# Mutating a minibinder against a Rieske domain-containing protein

The target is a Rieske domain-containing protein from Pseudomonadota.

Target sequence: MYPKNAWYVACTPDELQDKPLGRQICGEHMVFYRAHEGRVAAVENFCPHRGAPLSLGYVENGNLVCGYHGLVMGCDGKTVEMPGQRVRGFPCNKTFAAVERYGFIWVWPATRPWPTRR

Starting binder sequence: SPYEFLRAALRKKGAKDPDEVQRKFKEVLKEAESGLDVFDGLVKLLREAGFTDKEIAKLLQDEVFVALLVELFEAQ

Backbone model:
């Protein structure tokens, strides 16, 4: 089992443009996308409505939209909108820390950032 | 050992002076304050050794290599 408390390269910036990108890292199914102002976001790659891969959807107004029934998810993993339904009762998707640095997009598969050596 | 992994990657690439790259990487580890500092330093060294960013990404997507780097950094 590989450590989840480490930075992994998810992709290069040119691989992550206006479409979501799905990756599996350390056994976690992730979707990467550019949210508001091009900031990289990473969430669990499944729609809480019916389990469709969110990576098959699209980005609209900085939010991730499921391609199946139009569920809208924010970068915090919370459902913002579900057409025809109230959003209460949808579980929050797991989120992953992601940064764009030195020409790469990095992800932290665990729930917390890498601690310093000290 | 991540040094063995790094040296193998350097050899396969045909990079000059794998011993010098390893020596510089040891300095990166000594000075790093965070895990990203380690990777920032390694990226710079690999670029200087002639790796493309695509090649560097493949190395840093390798879960075995990353696990070895984590162990080495934490042992410092």
């Amino acid at each position: 089992m590989y450590p989840k408390n480490a930075w992994y390269v998810a992709c290069t910036p040119d691989e992550l443009q206006d479409k979501p990108l799905g990756r599996q890292i350390c056994g976690e199914h992730m979707v990467f996308y550019r949210a508001h102002e091009g900031r990289v976001a990473a969430v669990e790659n499944f729609c809480p409505h019916r389990g469709a891969p969110l990576s098959l959807g699209y980005v609209e107004n900085g939010n991730l939209v499921c391609g199946y029934h139009g569920l809208v998810m924010g970068c915090d993993g919370k459902t913002v909108e579900m057409p025809g339904q109230r959003v209460r009762g949808f579980p929050c998707n797991k989120t992953f820390a992601a940064v764009e640095r030195y020409g790469f997009i990095w992800v932290w598969p665990a729930t917390r950032p890498w601690p310093t050596r000290r | 050992s991540p040094y063995e992994f790094l040296r193998a990657a350097l050899r396969k690439k045909g990079a000059k002076d794998p011993d010098e790259v390893q020596r510089k990487f040891k300095e990166v580890l000594k000075e790093a304050e965070s895990g990203l500092d380690v990777f920032d330093g390694l990226v710079k060294l690999l670029r200087e050794a002639g790796f493309t960013d695509k090649e560097i990404a493949k190395l840093l997507q390798d879960e075995v290599f990353v696990a070895l780097l984590v162990e080495l950094f934490e042992a410092q």

Every structure and binding outcome here is a computed prediction, and none has been measured in the lab.

Round 1. The predicted affinity of the binder's leucine 36 to valine variant, set against the starting sequence, comes out far behind. Leu36, in helix 3, rests against the target's Trp7, Arg101 and Trp106, whereas the valine variant cannot be placed on the target with confidence. The shorter, beta-branched side chain probably fails to reach into this patch, so leucine stays.

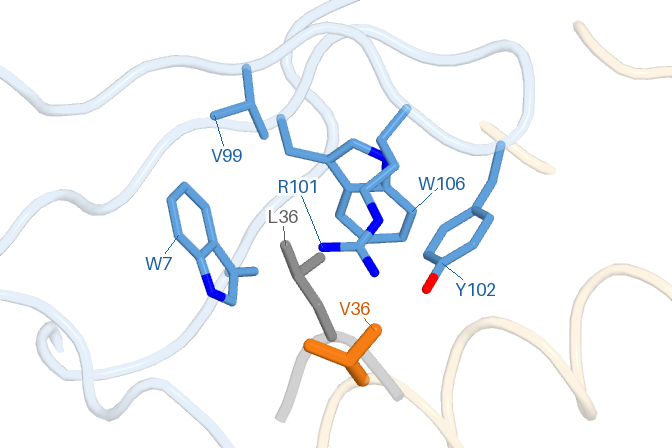
Leucine 36 to valine near target Trp7, Arg101 and Trp106, with the old side chain gray, the new one orange and target residues blue. Each close-up shows one of several predicted models, with close polar atoms joined by dashes; the discussion ignores those that don't recur across predictions.

Round 2. Change leucine 36 to methionine, and the binder is predicted to bind more readily. Met36 keeps the target's Trp7 and Trp106 and trades Arg101 for Tyr102, while binder Ser34 picks up target Arg118. A long, flexible hydrophobic chain seems to supply the reach that valine lacks. This becomes the parent sequence.

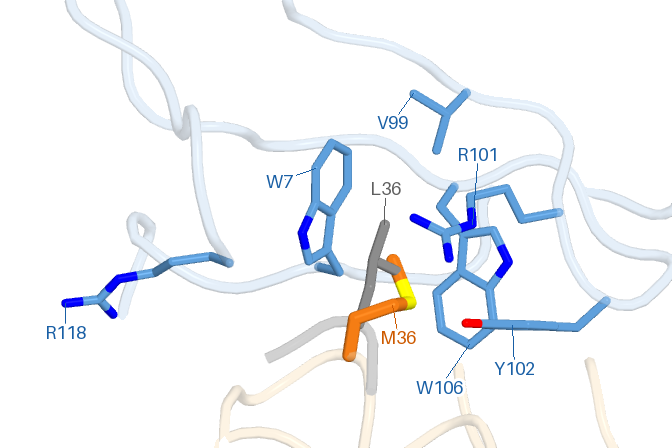
Leucine 36 to methionine, with target Trp7, Arg101, Tyr102 and Trp106.

Round 3. So, glycine 35 to glutamine versus the parent sequence: the variant is predicted to bind far tighter. Gly35 in helix 3 has no steady contact. Gln35 hydrogen bonds to the target backbone at Asn5 and Trp7 and lies against Ala6 and Trp108. Its amide can both donate and accept hydrogen bonds, which likely suits this exposed loop. The mutation is kept.

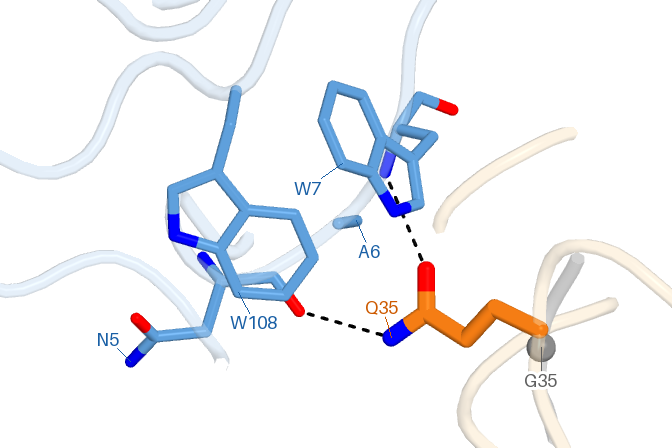
Glycine 35 to glutamine, with target Asn5, Ala6, Trp7 and Trp108.

Round 4. Due to valine 66 to leucine, the modelled interaction is badly undermined. Either residue meets target Tyr8 from helix 5, but the backbone hydrogen bond between binder Leu60 and target Val9 disappears, while the backbone of binder Ala32 gains one to target Arg118. The larger side chain may push the binder out of position. Valine stays.

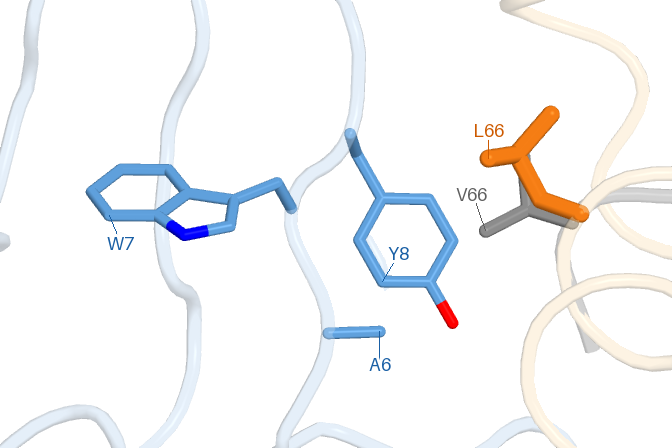
Valine 66 to leucine, beside target Ala6, Trp7 and Tyr8.

Round 5. Predicted binding with aspartate 40 to glycine improves. Asp40 in helix 3 leans on target Tyr102, which glycine only grazes, and binder Met36 now reaches target Arg101. Removing the carboxylate may let neighbouring residues settle, though the contacts give no firm explanation. Gly40 joins the parent sequence.

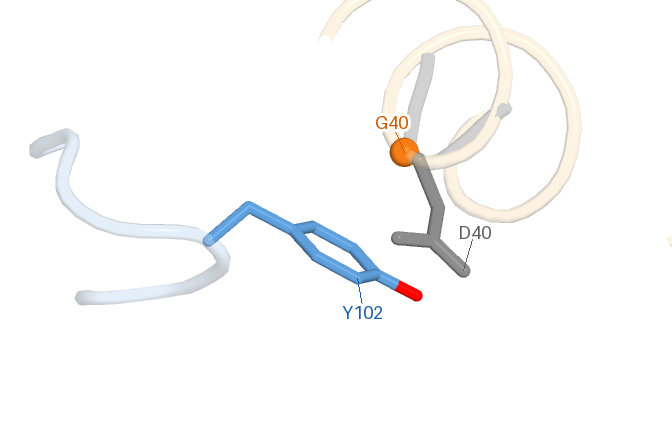
Aspartate 40 to glycine, beside target Tyr102.

Round 6. The computed affinity of the aspartate 37 to glutamate variant comes out even with the parent sequence. In this background, neither acid makes a lasting contact from helix 3, so the extra length appears to offer nothing. Asp37 remains.

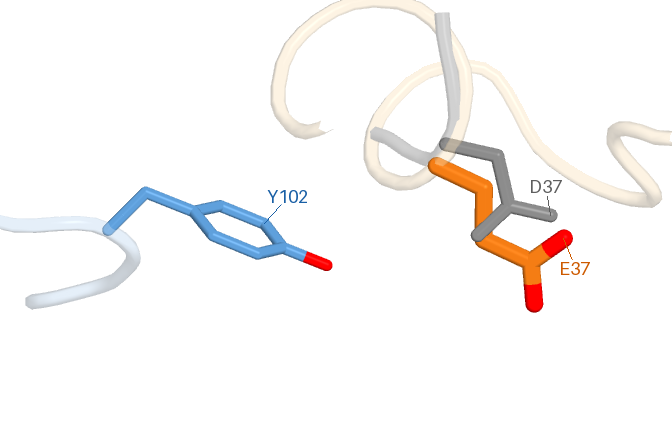
Aspartate 37 to glutamate, with target Tyr102.

Round 7. Combine valine 43 to methionine, isoleucine 56 to valine, alanine 67 to tryptophan and glutamate 74 to tryptophan, and the binder is expected to bind far less readily. Positions 43 and 56, in helices 3 and 4, still meet target Phe104. Met43 adds target Tyr102, Trp67 adds target Tyr2, and Trp74 only skims target Arg117. Although binder Gln61 gains a hydrogen bond to the target backbone, Gln35 and Leu60 each lose one. The added bulk may unseat the binder, but no single mutation can be blamed, and all four are dropped.

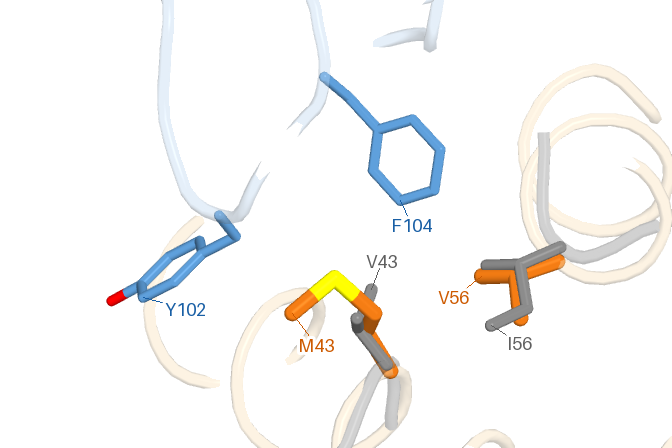
Valine 43 to methionine and isoleucine 56 to valine, with target Tyr102 and Phe104.

Round 8. Glutamate 74 to lysine versus the parent sequence: the two are predicted to bind about the same. Glu74 in helix 5 just brushes target Arg118, and lysine finds no stable partner. Tolerating a charge reversal suggests that this contact contributes little. Glu74 stays.

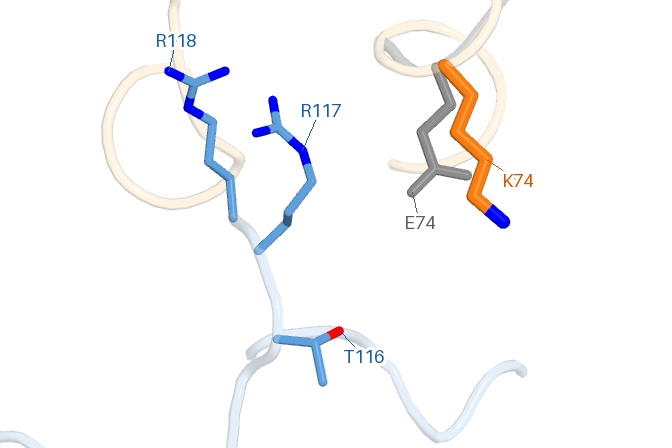
Glutamate 74 to lysine, with target Thr116, Arg117 and Arg118.

Round 9. With glutamate 71 to aspartate, the modelled interaction is essentially undisturbed. This helix 5 position has no steady hold on the target before or after, and the charge is unchanged. The mutation is set aside.

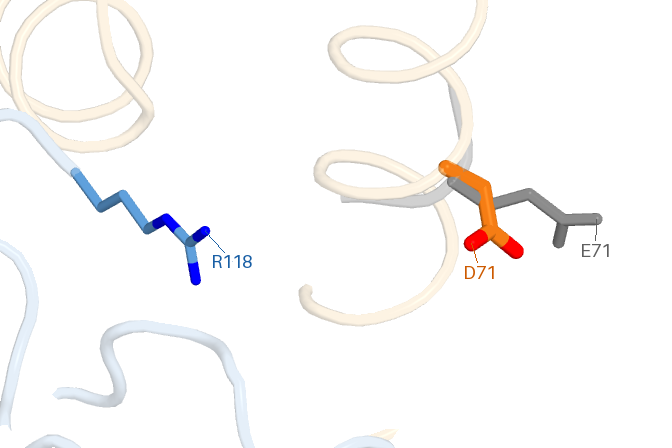
Glutamate 71 to aspartate, with target Arg118.

Round 10. Predicted binding with glutamate 74 to arginine holds. In place of a glancing contact with target Arg118, Arg74 hydrogen bonds to the backbone of target Asn5. That bond may only just repay the cost of pinning down a flexible, well-hydrated side chain. The parent sequence stands.

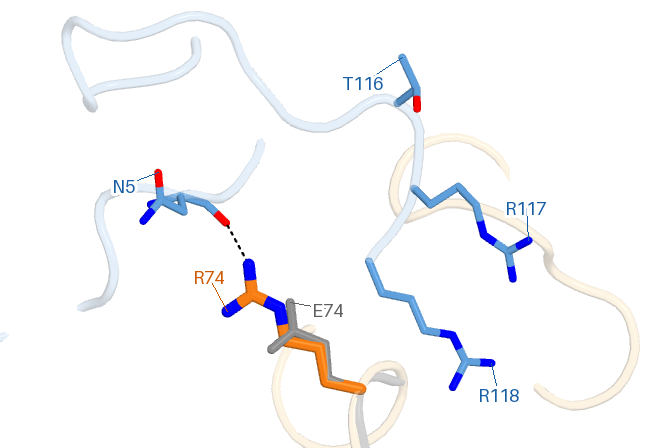
Glutamate 74 to arginine, with target Asn5, Arg117 and Arg118.

Round 11. With glycine 40 to isoleucine, alanine 57 to serine, glutamate 63 to tryptophan and glutamate 71 to glutamine, predicted affinity comes out about even. Ile40 sits against target Tyr102, Ser57 loosens its contact with target Phe104, and Gln71 remains unengaged. Trp63 keeps the target's Tyr2 and Tyr8 and adds Pro3, but gives up the hydrogen bond to the Cys26 backbone. Gains and losses may cancel, and none of the four is kept.

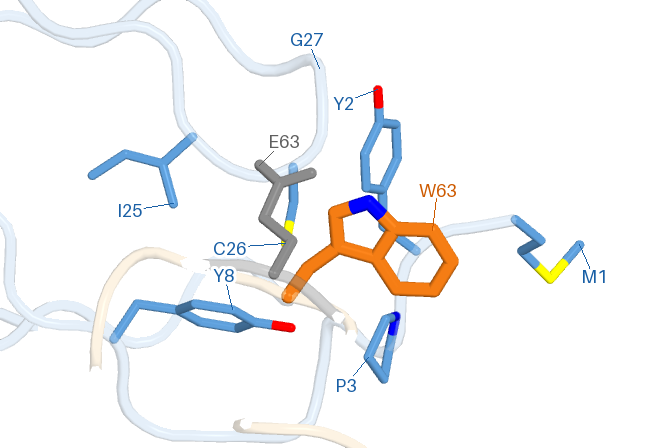
Glutamate 63 to tryptophan, with target Tyr2, Pro3, Tyr8 and Cys26.

Round 12. Change valine 66 to alanine, and the binder is predicted to bind much as before. Ala66 still touches target Tyr8, and binder Ala67 and Val70 gain contacts with target Tyr2 and Ala6, respectively. The backbone bond from binder Leu60 to target Val9 is lost here too, so that loss alone cannot explain round 4. Val66 is retained.

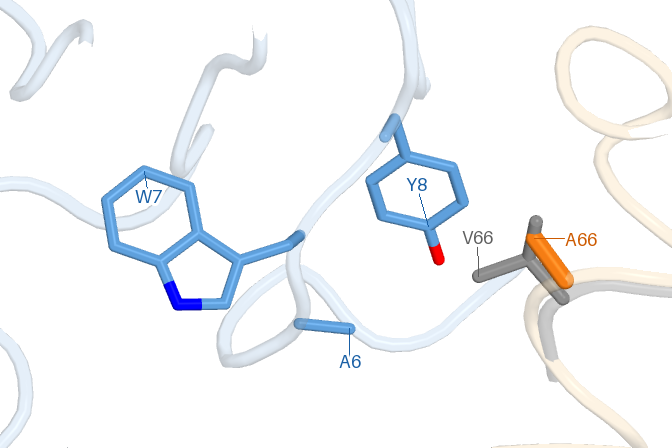
Valine 66 to alanine, beside target Ala6, Trp7 and Tyr8.

Round 13. So, valine 66 to tryptophan versus the parent sequence: predicted binding is far weaker. Trp66 spreads beyond the target's Tyr8 to Pro3, Ala6 and Trp7, and hydrogen bonds to the Trp7 backbone. Other bonds form too, but binder Glu63 loses target Tyr8 and its bond to Cys26, and binder Leu60 loses its bond to target Val9. Taken with leucine and alanine, this suggests a size limit at position 66 that extra contacts cannot offset. Valine stays.

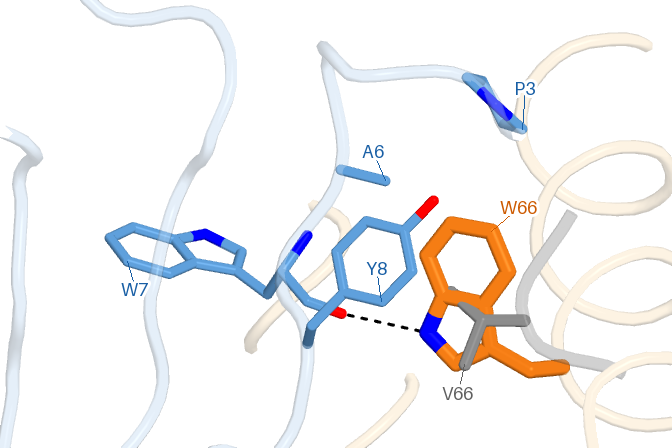
Valine 66 to tryptophan, with target Pro3, Ala6, Trp7 and Tyr8.

Round 14. Due to alanine 32 to glutamate, methionine 36 to leucine, leucine 60 to phenylalanine and leucine 68 to arginine together, the modelled interaction is reinforced. Glu32 in a loop and Arg68 in helix 5 make no steady contact, and Leu36 keeps methionine's partners except target Tyr102. Phe60 in helix 4 preserves the backbone bond to target Val9 and brings an aromatic ring against that residue and Trp106. Binder Asp37 gains a salt bridge to target Arg101 and a hydrogen bond to Tyr102. Fuller packing and these polar links could both help, but no mutation is isolated. All four carry forward.

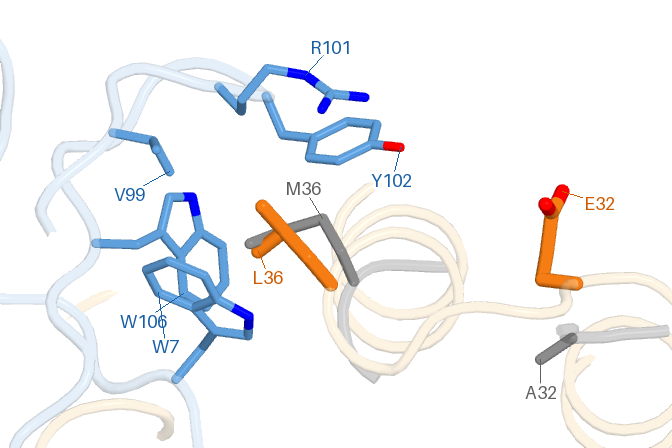
Methionine 36 to leucine and alanine 32 to glutamate, with target Trp7, Arg101, Tyr102 and Trp106.

Round 15. Predicted binding with phenylalanine 60 to tryptophan holds. Trp60 keeps the backbone bond and the same target partners, Val9 and Trp106, while binder Gln61 stops packing against Val9. There seems to be room for a larger ring but no reward for it, so Phe60 remains.

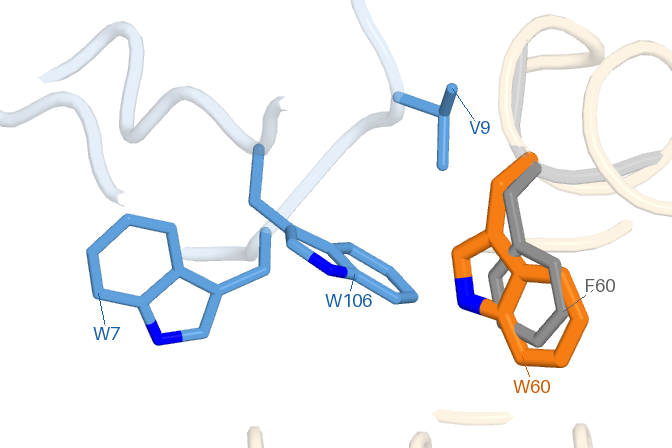
Phenylalanine 60 to tryptophan, with target Trp7, Val9 and Trp106.

Round 16. The computed affinity of a variant with alanine 8 to glutamate, glutamate 32 to alanine, aspartate 37 to glutamate and phenylalanine 73 to tryptophan comes out level with the parent sequence. Binder positions 8 and 32 stay out of contact. Glu37 loses the polar links to target Arg101 and Tyr102, and Trp73 lets go of target Arg117 and Arg118. Those contacts look dispensable, which cautions against crediting Asp37 for round 14. Nothing is carried forward.

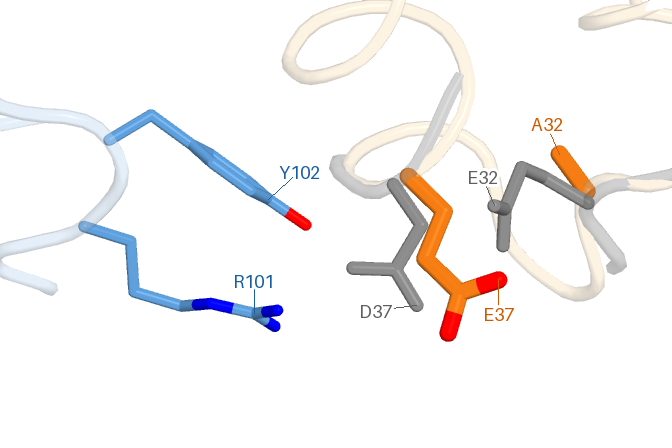
Aspartate 37 to glutamate and glutamate 32 to alanine, with target Arg101 and Tyr102.

Round 17. Introduce glutamate 33 to lysine, phenylalanine 39 to tyrosine, alanine 67 to serine and phenylalanine 73 to valine, and the binder is expected to bind about as before. Lys33 and Val73 lose touch with the target's terminal arginines, while Ser67 keeps target Pro3. Tyr39 in helix 3 retains target Trp7 and Trp106 and adds a hydrogen bond to the Trp7 backbone, but binder Gln35 loses its bond to target Asn5. This may be an even trade, and the parent sequence is unchanged.

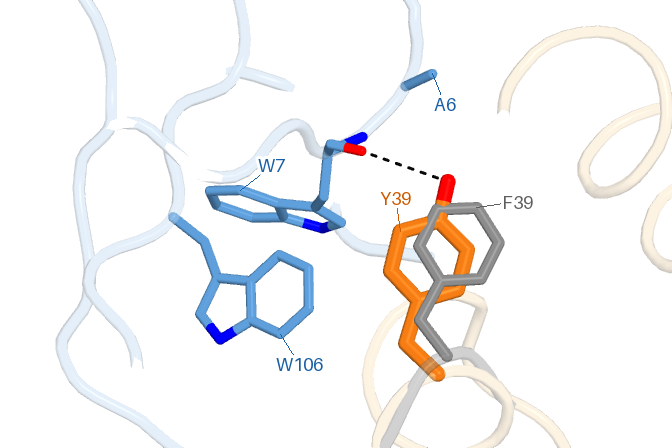
Phenylalanine 39 to tyrosine, with target Ala6, Trp7 and Trp106.

Round 18. Valine 70 to phenylalanine versus the parent sequence: predicted binding is about the same. Val70 in helix 5 hardly reaches the target's Pro3 and Ala6, whereas the ring lies against both and Asn5. The contacts do not explain why this brings no benefit. Val70 stays.

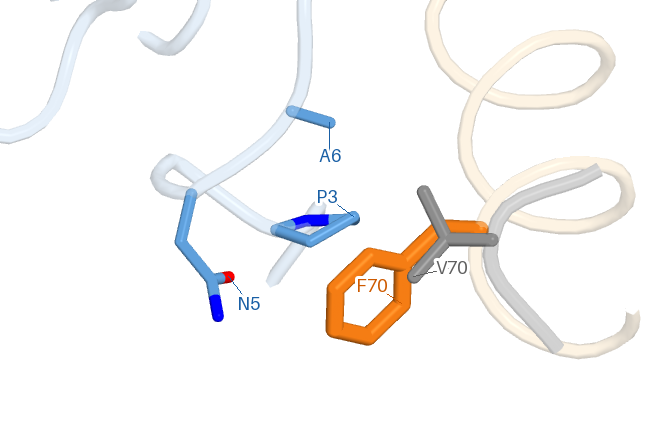
Valine 70 to phenylalanine, with target Pro3, Asn5 and Ala6.

Round 19. After valine 43 to isoleucine, the modelled interaction is largely undisturbed. Both side chains nestle against the target's Phe104 and Trp106, a surface that appears to accept either branched hydrophobic residue. The mutation is not kept.

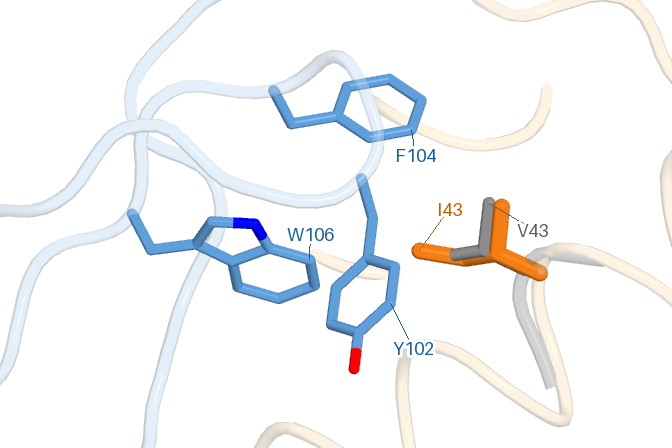
Valine 43 to isoleucine, with target Tyr102, Phe104 and Trp106.

The best design overall comes from round 14 and is predicted to bind far better than the start. It carries Glu32, Gln35, Gly40, Phe60 and Arg68, with position 36 back at leucine, and its interface is modelled with confidence.

Final binder sequence: SPYEFLRAALRKKGAKDPDEVQRKFKEVLKEEESQLDVFGGLVKLLREAGFTDKEIAKLFQDEVFVARLVELFEAQ

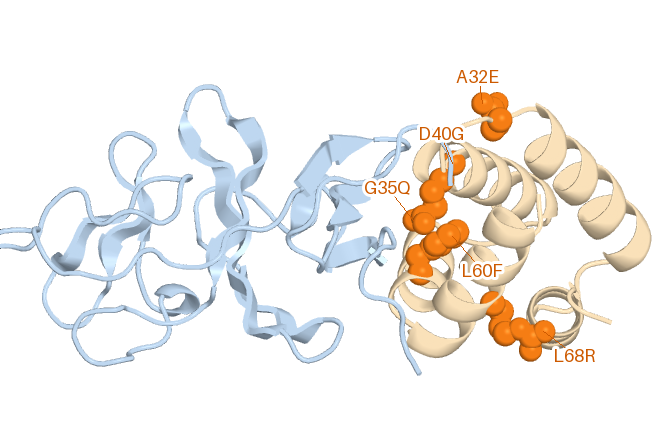
The final complex, with the target pale blue, the binder pale orange and side chains that differ from the start as orange spheres.

What does this target want from a binder? The predictions favor hydrophobic cover for its Trp7, Val9, Phe104 and Trp106, supplied by binder positions 36, 39, 43, 56, 57 and 60. That means leucine or methionine at 36, an aromatic ring at 39, valine or isoleucine at 43, and a large hydrophobic residue at 60. They also favor hydrogen bonds to the target backbone at Asn5 and Trp7 from glutamine at binder position 35, the largest gain from a single mutation.

The predictions argue against shortening binder position 36 to valine, or putting anything as large as leucine at 66, where valine or alanine fits against target Tyr8. At binder position 40 they prefer glycine to aspartate. Changes at binder positions 70, 71 and 74 make little predicted difference even when they add contacts, so side chain fit at the center of the interface deserves attention first.